# An antibody Fv against an excisionase family protein

The binder covers a patch of helices, strands and loops on an excisionase family DNA binding protein from Streptomycetaceae. Arginines, glutamates and threonines share this surface with tyrosines and aliphatic side chains.

Target: MSVMSHHGAEAAAPVLYRVTEATTVLRLSRTVIYELIRAGRLRTVTEGRTRLVPASAIADYVALLEREAGAGR

Starting design: VH: EVQLVESGGGVVQPGRSLRLSCAASGFTSKYHNMHWVRQAPGRGLEWVAVISYSEILKHYVDSVKGRFTISRDNSKNTLYLQMNSLRAEDTAVYFCASDGEGEYDQIEYWGQGTLVTVSS VL: DIQMTQSPSSLSASVGDRVTITCRASQSISNLLNWYQQKPGKAPNLLIFAASKLQSGVPSRFSGSGSGTEFTLTISSLQPEDFAAYYCLQDFEPPETFGQGTRLEIK

Predicted structure:
């Protein structure tokens, strides 16, 4: 059984981020991040009352943007 | 019940160093950001620094950049503030604080504070 | 850095009065503004977050409003325990910044 590890050099990258951390990872404002969540473009999960952004949701969002750019909008 | 307990305050001379600690307990989730907030005697609140749960986000108020270092040990649920090159203006009660467990990241939980006095 | 200007700096009022305290931000902070109460010798206590959301356990006489650059905390009918210092805090972007505070005193 293998442990999934993120590309992060010295230490394993987190698999779950707080919304404020997602602003750092994606280099987007908090306003934009919340808009993406509301629009369903950035997936979140909840642990207890805490909203979290999975690393996979960030990857999926980047992939979504790449597909949209390739479509020639 | 969330509890935050600061320690390490005291009286030091200008130019010296001091390390504050904050023991955290009672959270139902580990995904909380932690802050230091200070209050000089008779003055208002001043936000000092934040460190995110994953430690990828660290920020400081300009007046302490280069002198203070925020860090955390998640295995011990402990927050630290290393304060170097202390100045008289750093004299304050230092509060450990944490965001809540809800949708927003507002500071919700507070310790009772530890006094740092910088005087010759 | 985002500057928070809080007014008034102090206020005298009587039990039963309606009180408003205002914070203005030097740039838009959306709704990411929090209000805190602090009694002498104590840690601050959260009243309102996200401009208008009442923290659990806080009496309904406290309310918050505003978005963008102008925000208001209202206490609809002062009680003896409400005489304290009040602070706004923006958490839209670091460094987070408090208003300078409002001391609410008994008349």
């Amino acid at each position: 059984m293998s442990v999934m590890s993120h590309h992060g050099a010295e230490a394993a990258a987190p698999v779950l981020y707080r919304v404020t951390e997602a602003t750092t990872v994606l280099r987007l404002s908090r306003t934009v991040i919340y808009e993406l969540i509301r629009a369903g473009r950035l997936r979140t999960v909840t642990e207890g009352r805490t909203r979290l952004v999975p690393a996979s949701a960030i990857a999926d969002y980047v992939a979504l943007l790449e597909r949209e750019a390739g479509a020639g909008r | 019940e969330v509890q935050l307990v600061e320690s390490g305050g005291g009286v030091v001379q200008p130019g010296r160093s001091l390390r504050l600690s904050c023991a955290a307990s009672g959270f139902t989730s580990k995904y909380h950001n932690m802050h230091w907030v200070r209050q000089a005697p008779g003055r208002g609140l001043e936000w000092v620094a934040v460190i995110s749960y994953s430690e990828i986000l660290k920020h400081y108020v300009d007046s302490v950049k280069g002198r203070f270092t925020i860090s955390r040990d998640n295995s011990k649920n402990t927050l630290y503030l290393q304060m170097n090159s202390l100045r008289a203006e750093d004299t304050a009660v230092y509060f450990c604080a944490s965001d809540g467990e809800g949708e927003y990241d507002q500071i919700e939980y507070w310790g009772q504070g530890t006094l740092v006095t910088v005087s010759s | 850095d985002i500057q928070m200007t809080q007014s008034p700096s102090s206020l005298s009022a009587s039990v039963g009065d309606r009180v408003t305290i205002t914070c203005r931000a030097s740039q838009s902070i959306s709704n990411l503004l929090n209000w805190y109460q602090q009694k002498p010798g104590k840690a601050p206590n959260l009243l309102i977050f996200a401009a208008s959301k009442l923290q659990s356990g806080v009496p309904s006489r406290f309310s918050g409003s505003g978005s963008g650059t102008e925000f208001t905390l209202t206490i609809s009918s002062l009680q003896p325990e409400d005489f304290a210092a009040y602070y706004c805090l923006q958490d839209f972007e670091p460094p987070e910044t408090f208003g300078q505070g409002t001391r609410l005193e008994i008349k």

None of these binders has been made or assayed, so all structures and binding effects are predictions. Binder residues carry VH or VL and are numbered sequentially along each chain; residues without a prefix are the target's. Each candidate is built from, and compared with, the best design so far.

## The CDR3 loops and their neighbours

Problem: Any binding penalty from VL Phe92Asp?

Solution: None; the prediction is a bonus, and the mutation is kept. The starting design has no reliable placement on the target, whereas VL Asp92 hydrogen-bonds to both the backbone and side chain of Thr31. A carboxylate can accept bonds that a phenyl ring cannot, which may anchor the loop.

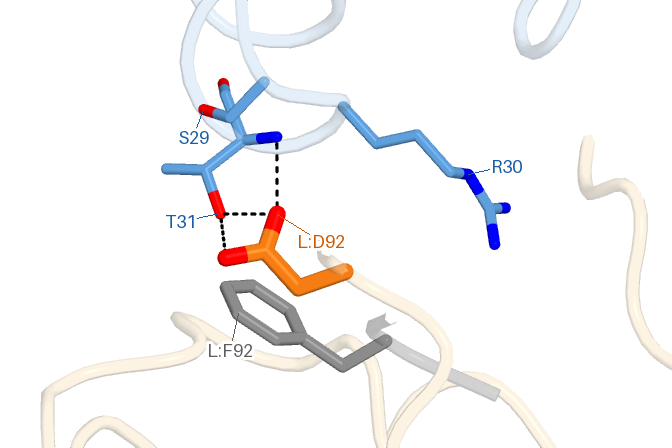
VL Phe92Asp, with the old side chain gray, the new one orange, and target Ser29, Arg30 and Thr31 blue. The close-ups each come from a single predicted structure, whose polar contacts are dashed; the text counts only contacts that most of the models share.

Problem: Tell me plainly whether VH Ser52Leu, Tyr53Asp and Tyr104Trp together help or harm binding.

Solution: They harm predicted binding badly. Beforehand, VH Ser52 hydrogen-bonds to Glu21 and VH Tyr104 rests against Tyr34; afterwards, no dependable pose emerges. Extra bulk or an acid near Glu21 could be responsible.

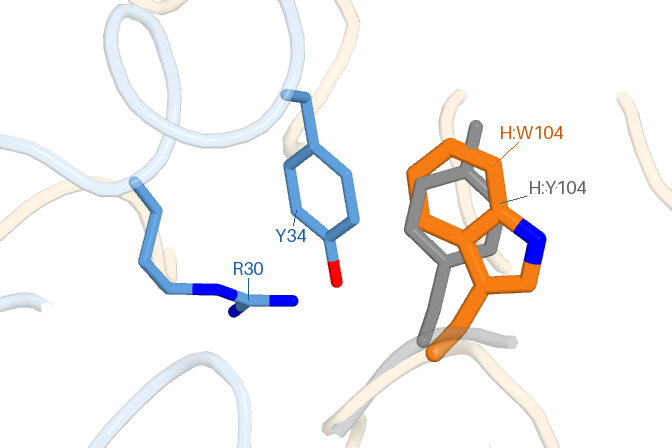
VH Tyr104Trp laid onto the earlier design's pose, with Arg30 and Tyr34.

Problem: Judge VH Tyr104Gln with VH Asp105Glu: does binding drop?

Solution: No, predicted binding climbs, and both are kept. VH Glu105 retains the aspartate's salt bridge to Arg18 and bonds to Thr20, while also reaching the Val19 backbone and packing against Arg18 and Val19. VH Gln104 largely lets go of Tyr34. The longer acid may fit better, but neighbouring backbone bonds also rearrange, and neither mutation is tried alone.

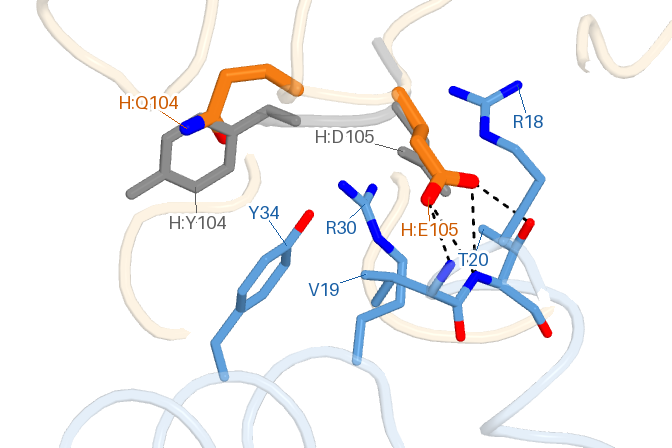
VH Asp105Glu and Tyr104Gln, with Arg18, Val19, Thr20, Arg30 and Tyr34.

## Around Glu21 and Arg30

Problem: Should I expect VH Tyr53Ala, Ser54Thr and Ile56Val to leave binding intact, or change it?

Solution: Expect a change for the worse. VH Thr54 keeps the serine's bonds to Glu21 and adds packing there, VH Val56 trades Glu21 for Thr24, and VH position 53 remains peripheral. These modest shifts do not explain the loss.

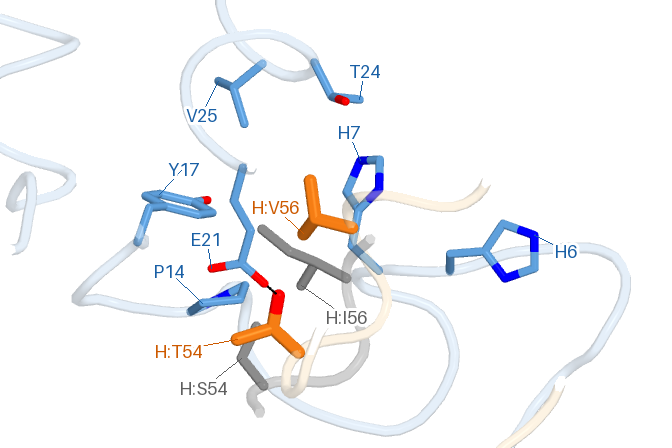
VH Ile56Val and Ser54Thr, with target residues including Pro14, Tyr17, Glu21 and Thr24.

Problem: Should a candidate with VH Asn33Trp, VH Tyr53His and VL Asp92Glu bind worse than the best design so far?

Solution: Yes, far worse by prediction, with no trustworthy pose. In the parent, VH Asn33 bonds to Thr20 and VL Asp92 to Arg30 and Thr31. Larger side chains may not fit these close polar contacts, though their effects cannot be separated.

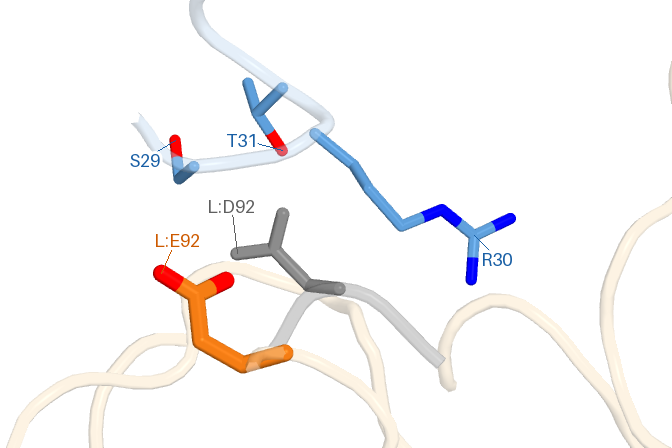
VL Asp92Glu, with Ser29, Arg30 and Thr31.

Problem: Is there a binding cost to VH Ile56Val, VH Gly100Ser and VL Leu32Gln?

Solution: No, a gain is predicted, and all three carry forward. VL Gln32 gives up the leucine's packing on Thr31, but its amide adds a hydrogen bond to Arg30. The two VH positions keep their contacts, while the CDR-H3 backbone gains bonds to Tyr34 and Arg30. The benefit may be shared across loops.

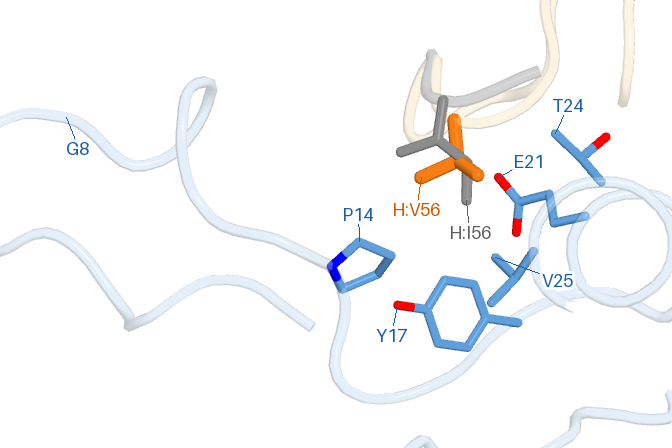
VH Ile56Val, with target residues including Pro14, Tyr17 and Glu21.

Problem: Put plainly, does VH His32Asn help or harm?

Solution: Neither, really: predicted binding is about the same, and the candidate is set aside. Both side chains only graze Arg18, so there seems little to gain or lose.

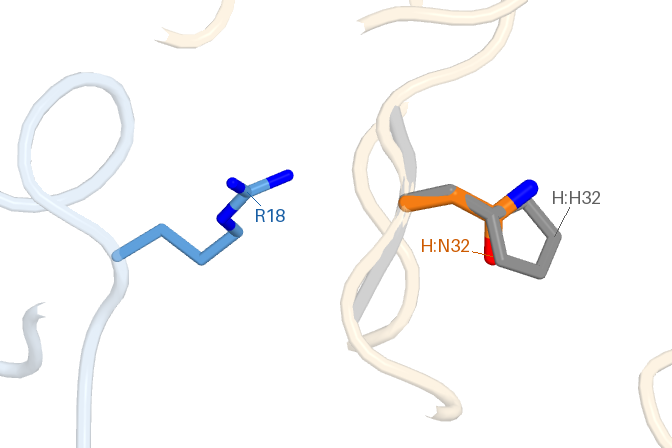
VH His32Asn, with Arg18.

Problem: Now judge VH His32Asn combined with VH Ser54Thr and VL Ser30Gly: does binding fall?

Solution: No, computed binding rises, and all three are adopted. VH Thr54 adds packing and a backbone hydrogen bond to Glu21. VL Gly30 loses most contact with Thr31, but the adjacent VL Ile29 backbone now bonds to it, perhaps helped by glycine's flexibility. Since VH His32Asn is neutral alone, the gain probably needs at least one of its companions.

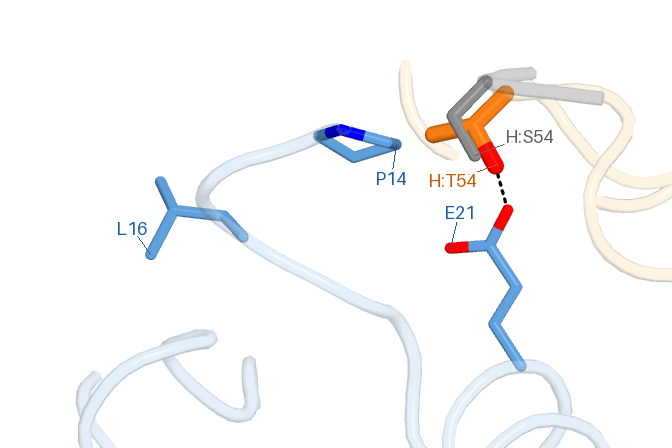
VH Ser54Thr, with Pro14, Leu16 and Glu21.

## The charged side chains and their surroundings

Problem: Would VH Tyr31Glu, VH Leu57Glu and VL Gln32Glu leave binding intact, or change it?

Solution: They change predicted binding greatly for the worse, leaving the pose uncertain. VH Tyr31 had lain against Arg18, Glu47, Thr50 and Leu52, hydrogen-bonding to Glu47. Glutamate lacks that broad ring and could repel Glu47. The other mutations replace residues touching Thr20, Arg30 and Tyr34, and may contribute.

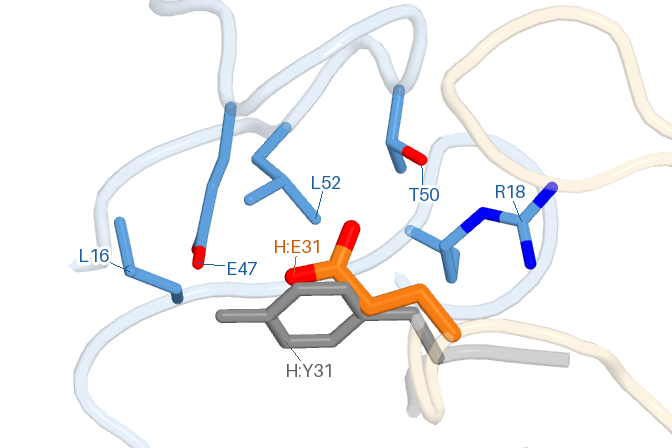
VH Tyr31Glu laid onto the earlier design's pose, with Leu16, Arg18, Glu47, Thr50 and Leu52.

Problem: In deciding what to keep, should we expect weaker binding from VH Asn33Arg with VH Ser52Glu?

Solution: Yes, much weaker binding is expected. Two neutral hydrogen-bonding residues become charged: VH Arg33 sits near Arg30, and VH Glu52 near Glu21. Repulsion between like charges is a plausible cause at both sites.

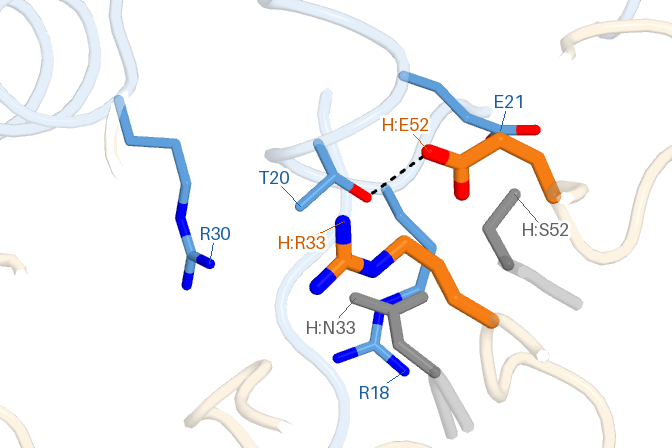
VH Ser52Glu and Asn33Arg, with Arg18, Thr20, Glu21 and Arg30.

Problem: Any penalty from VH Thr54Val, VL Ile29Gly and VL Asp92Glu?

Solution: Yes, a predicted penalty. VH Val54 loses the bonds to Glu21 and the packing on Pro14, and VL Gly29 loses the backbone bond to Thr31. VL Glu92 still holds Thr31 but releases the Arg30 backbone, perhaps because it is too long. Any of these losses could matter.

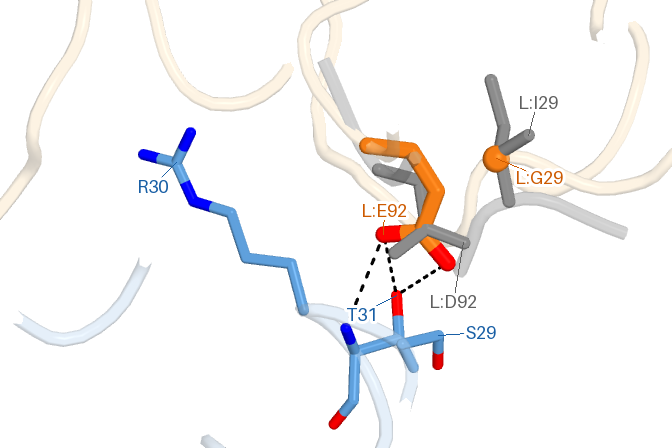
VL Asp92Glu and Ile29Gly, with Ser29, Arg30 and Thr31.

Problem: Do VH Leu57Ile, VH Glu105Tyr and VL Asp91Asn help or harm binding?

Solution: They harm modelled binding severely. VH Tyr105 forfeits the salt bridge to Arg18 and the bonds to Thr20, while VL Asn91 keeps a backbone bond to Arg30 but loses its salt bridge. VH Ile57 shifts from Thr20 to Glu21 and Thr24. Taking acidic partners from both arginines at once is the likeliest problem.

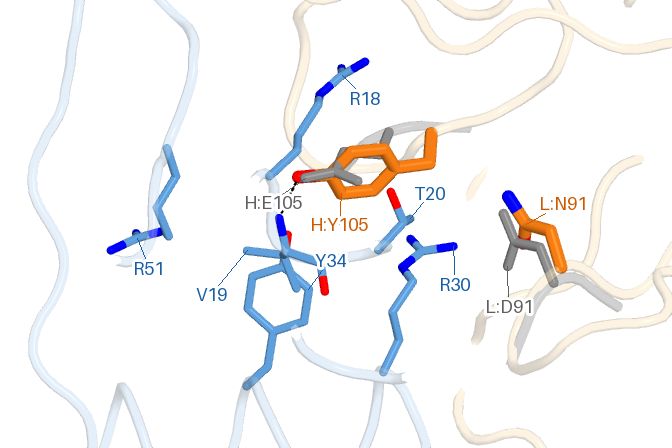
VH Glu105Tyr and VL Asp91Asn, with Arg18, Val19, Thr20, Arg30, Tyr34 and Arg51.

## The helical faces at Thr20 and Thr31

Problem: Assess VH Asn33Thr, VH Tyr53Ala and VL Pro94Gln: does binding drop?

Solution: No, it is predicted to improve, and all three are retained. Direct contacts do not explain this: VH Thr33 loses the bond to Thr20, and the other two scarcely reach the target. The effect may be indirect, since Arg30 gains a backbone bond from VH Glu105 and packing from VL Asp91, although it loses its bond to VL Gln32.

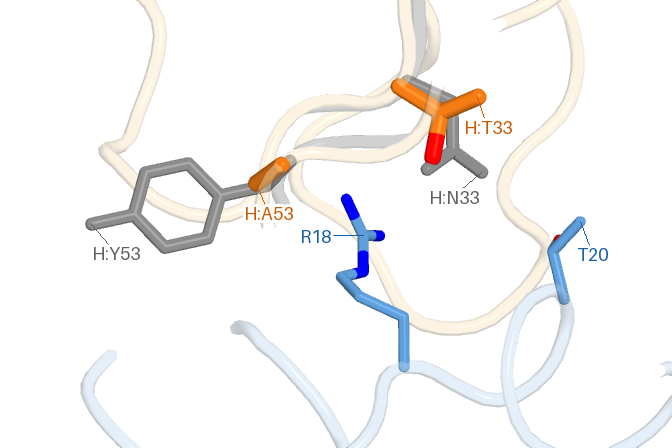
VH Asn33Thr and Tyr53Ala, with Arg18 and Thr20.

Problem: Should I expect VH Ser52Gly, VH Ala53Tyr and VL Gln32Leu to preserve binding, or alter it?

Solution: Expect it roughly intact; the best design so far stands. VH Gly52 loses the serine's bond to Glu21, but the VH Tyr53 backbone supplies another, possibly compensating. VL Leu32 stays against Arg30 and exchanges Tyr34 for Thr31.

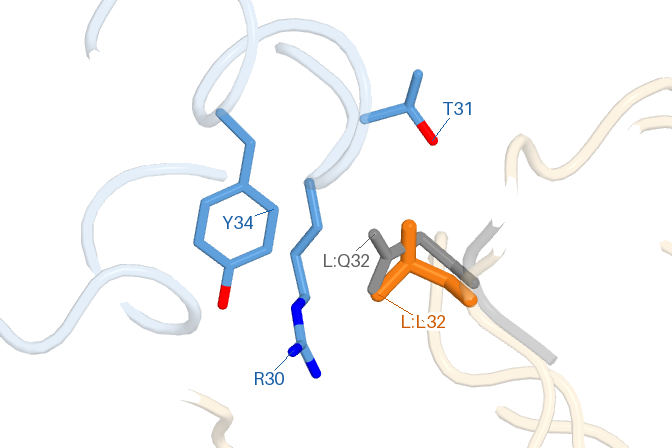
VL Gln32Leu, with Arg30, Thr31 and Tyr34.

Problem: Should the candidate with VH Ser52Val, VH Val56Tyr and VL Glu96Tyr bind worse than the best design so far?

Solution: Yes, it is predicted to bind worse. Glu21 loses its hydrogen bonds from VH positions 52 and 54, and VH Tyr56 leaves Tyr17 and Glu21 for Ala13 and Pro14. Added bulk may displace CDR-H2, and a new bond from VL Tyr96 to Arg30 apparently cannot compensate.

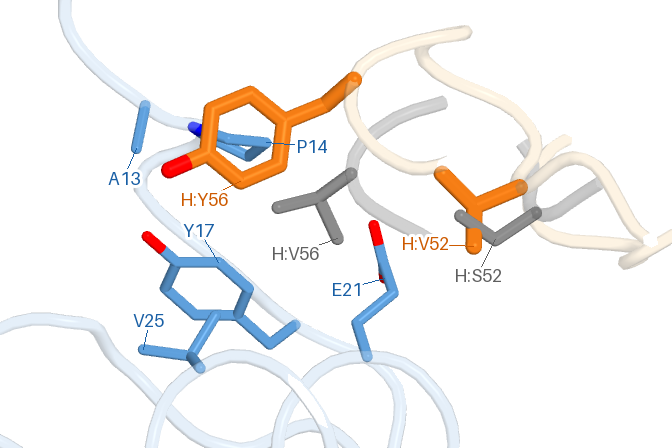
VH Val56Tyr and Ser52Val, with Ala13, Pro14, Tyr17, Glu21 and Val25.

Problem: Do VH Glu55Lys and VL Glu93His carry a binding penalty?

Solution: None is predicted, and no bonus either, so neither is kept. VH position 55 only brushes Glu21 with either charge, and VL His93 adds some packing on Ser29. Both positions seem peripheral.

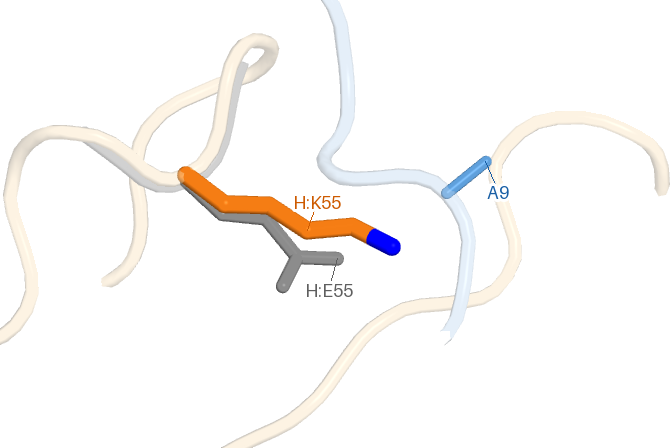
VH Glu55Lys, with Ala9.

Problem: Tell me whether VH Thr54Ala, VH Leu57Val and VL Asp92Asn help or harm.

Solution: Neither; computed binding holds steady, and the candidate is not adopted. VH Ala54 retains Pro14 packing and the backbone bond to Glu21, while VH Val57 settles against Thr20 and Glu21. VL Asn92 preserves most of the aspartate's bonds, suggesting that length matters more than charge there. Arg30 swaps its salt bridge from VL Asp91 to VH Glu105.

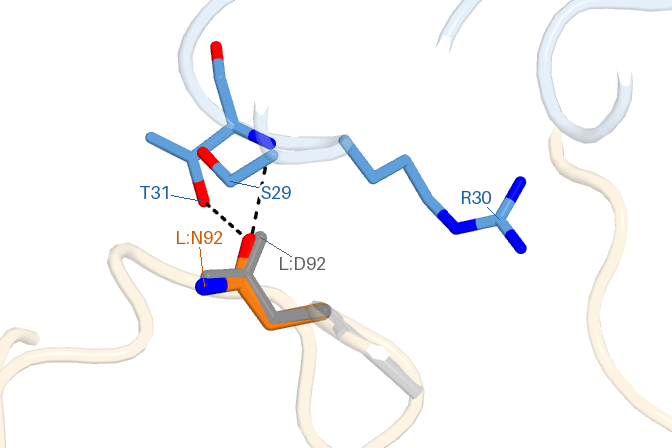
VL Asp92Asn, with Ser29, Arg30 and Thr31.

## The whole interface

The best design overall is the candidate that adds VH Asn33Thr, VH Tyr53Ala and VL Pro94Gln. It inherits VH His32Asn, Ser54Thr, Ile56Val, Gly100Ser, Tyr104Gln and Asp105Glu, along with VL Ser30Gly, Leu32Gln and Phe92Asp. It is predicted to bind far better than the start, with a confidently modelled interface.

Final design: VH: EVQLVESGGGVVQPGRSLRLSCAASGFTSKYNTMHWVRQAPGRGLEWVAVISATEVLKHYVDSVKGRFTISRDNSKNTLYLQMNSLRAEDTAVYFCASDSEGEQEQIEYWGQGTLVTVSS VL: DIQMTQSPSSLSASVGDRVTITCRASQSIGNQLNWYQQKPGKAPNLLIFAASKLQSGVPSRFSGSGSGTEFTLTISSLQPEDFAAYYCLQDDEQPETFGQGTRLEIK

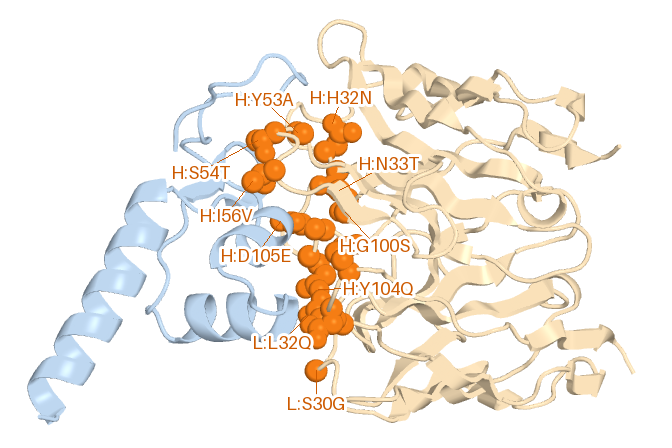
The final complex, with the target pale blue, the binder pale orange, and side chains that differ from the start as orange spheres.

The predictions favor acids facing the target's arginines: VH Asp99 and Glu105 at Arg18, VH Glu103 at Arg51, and VL Asp91 at Arg30. Length appears to matter too. Glutamate at VH 105 reaches the Val19 and Thr20 backbone, whereas the shorter aspartate or asparagine at VL 92 suits Arg30 and Thr31.

Around these contacts, the favored designs keep the VH Tyr31 ring against Glu47, Thr50 and Leu52. They also keep compact, uncharged residues near Glu21: serine or glycine at VH 52, threonine, serine or alanine at VH 54, and valine at VH 56.

Although the evidence comes mostly from combined mutations, the predictions argue against bulk at VH 33 or 52, a large ring at VH 56, like charges beside Glu21, Glu47 or Arg30, and removing the acids at VH 105 and VL 91 together.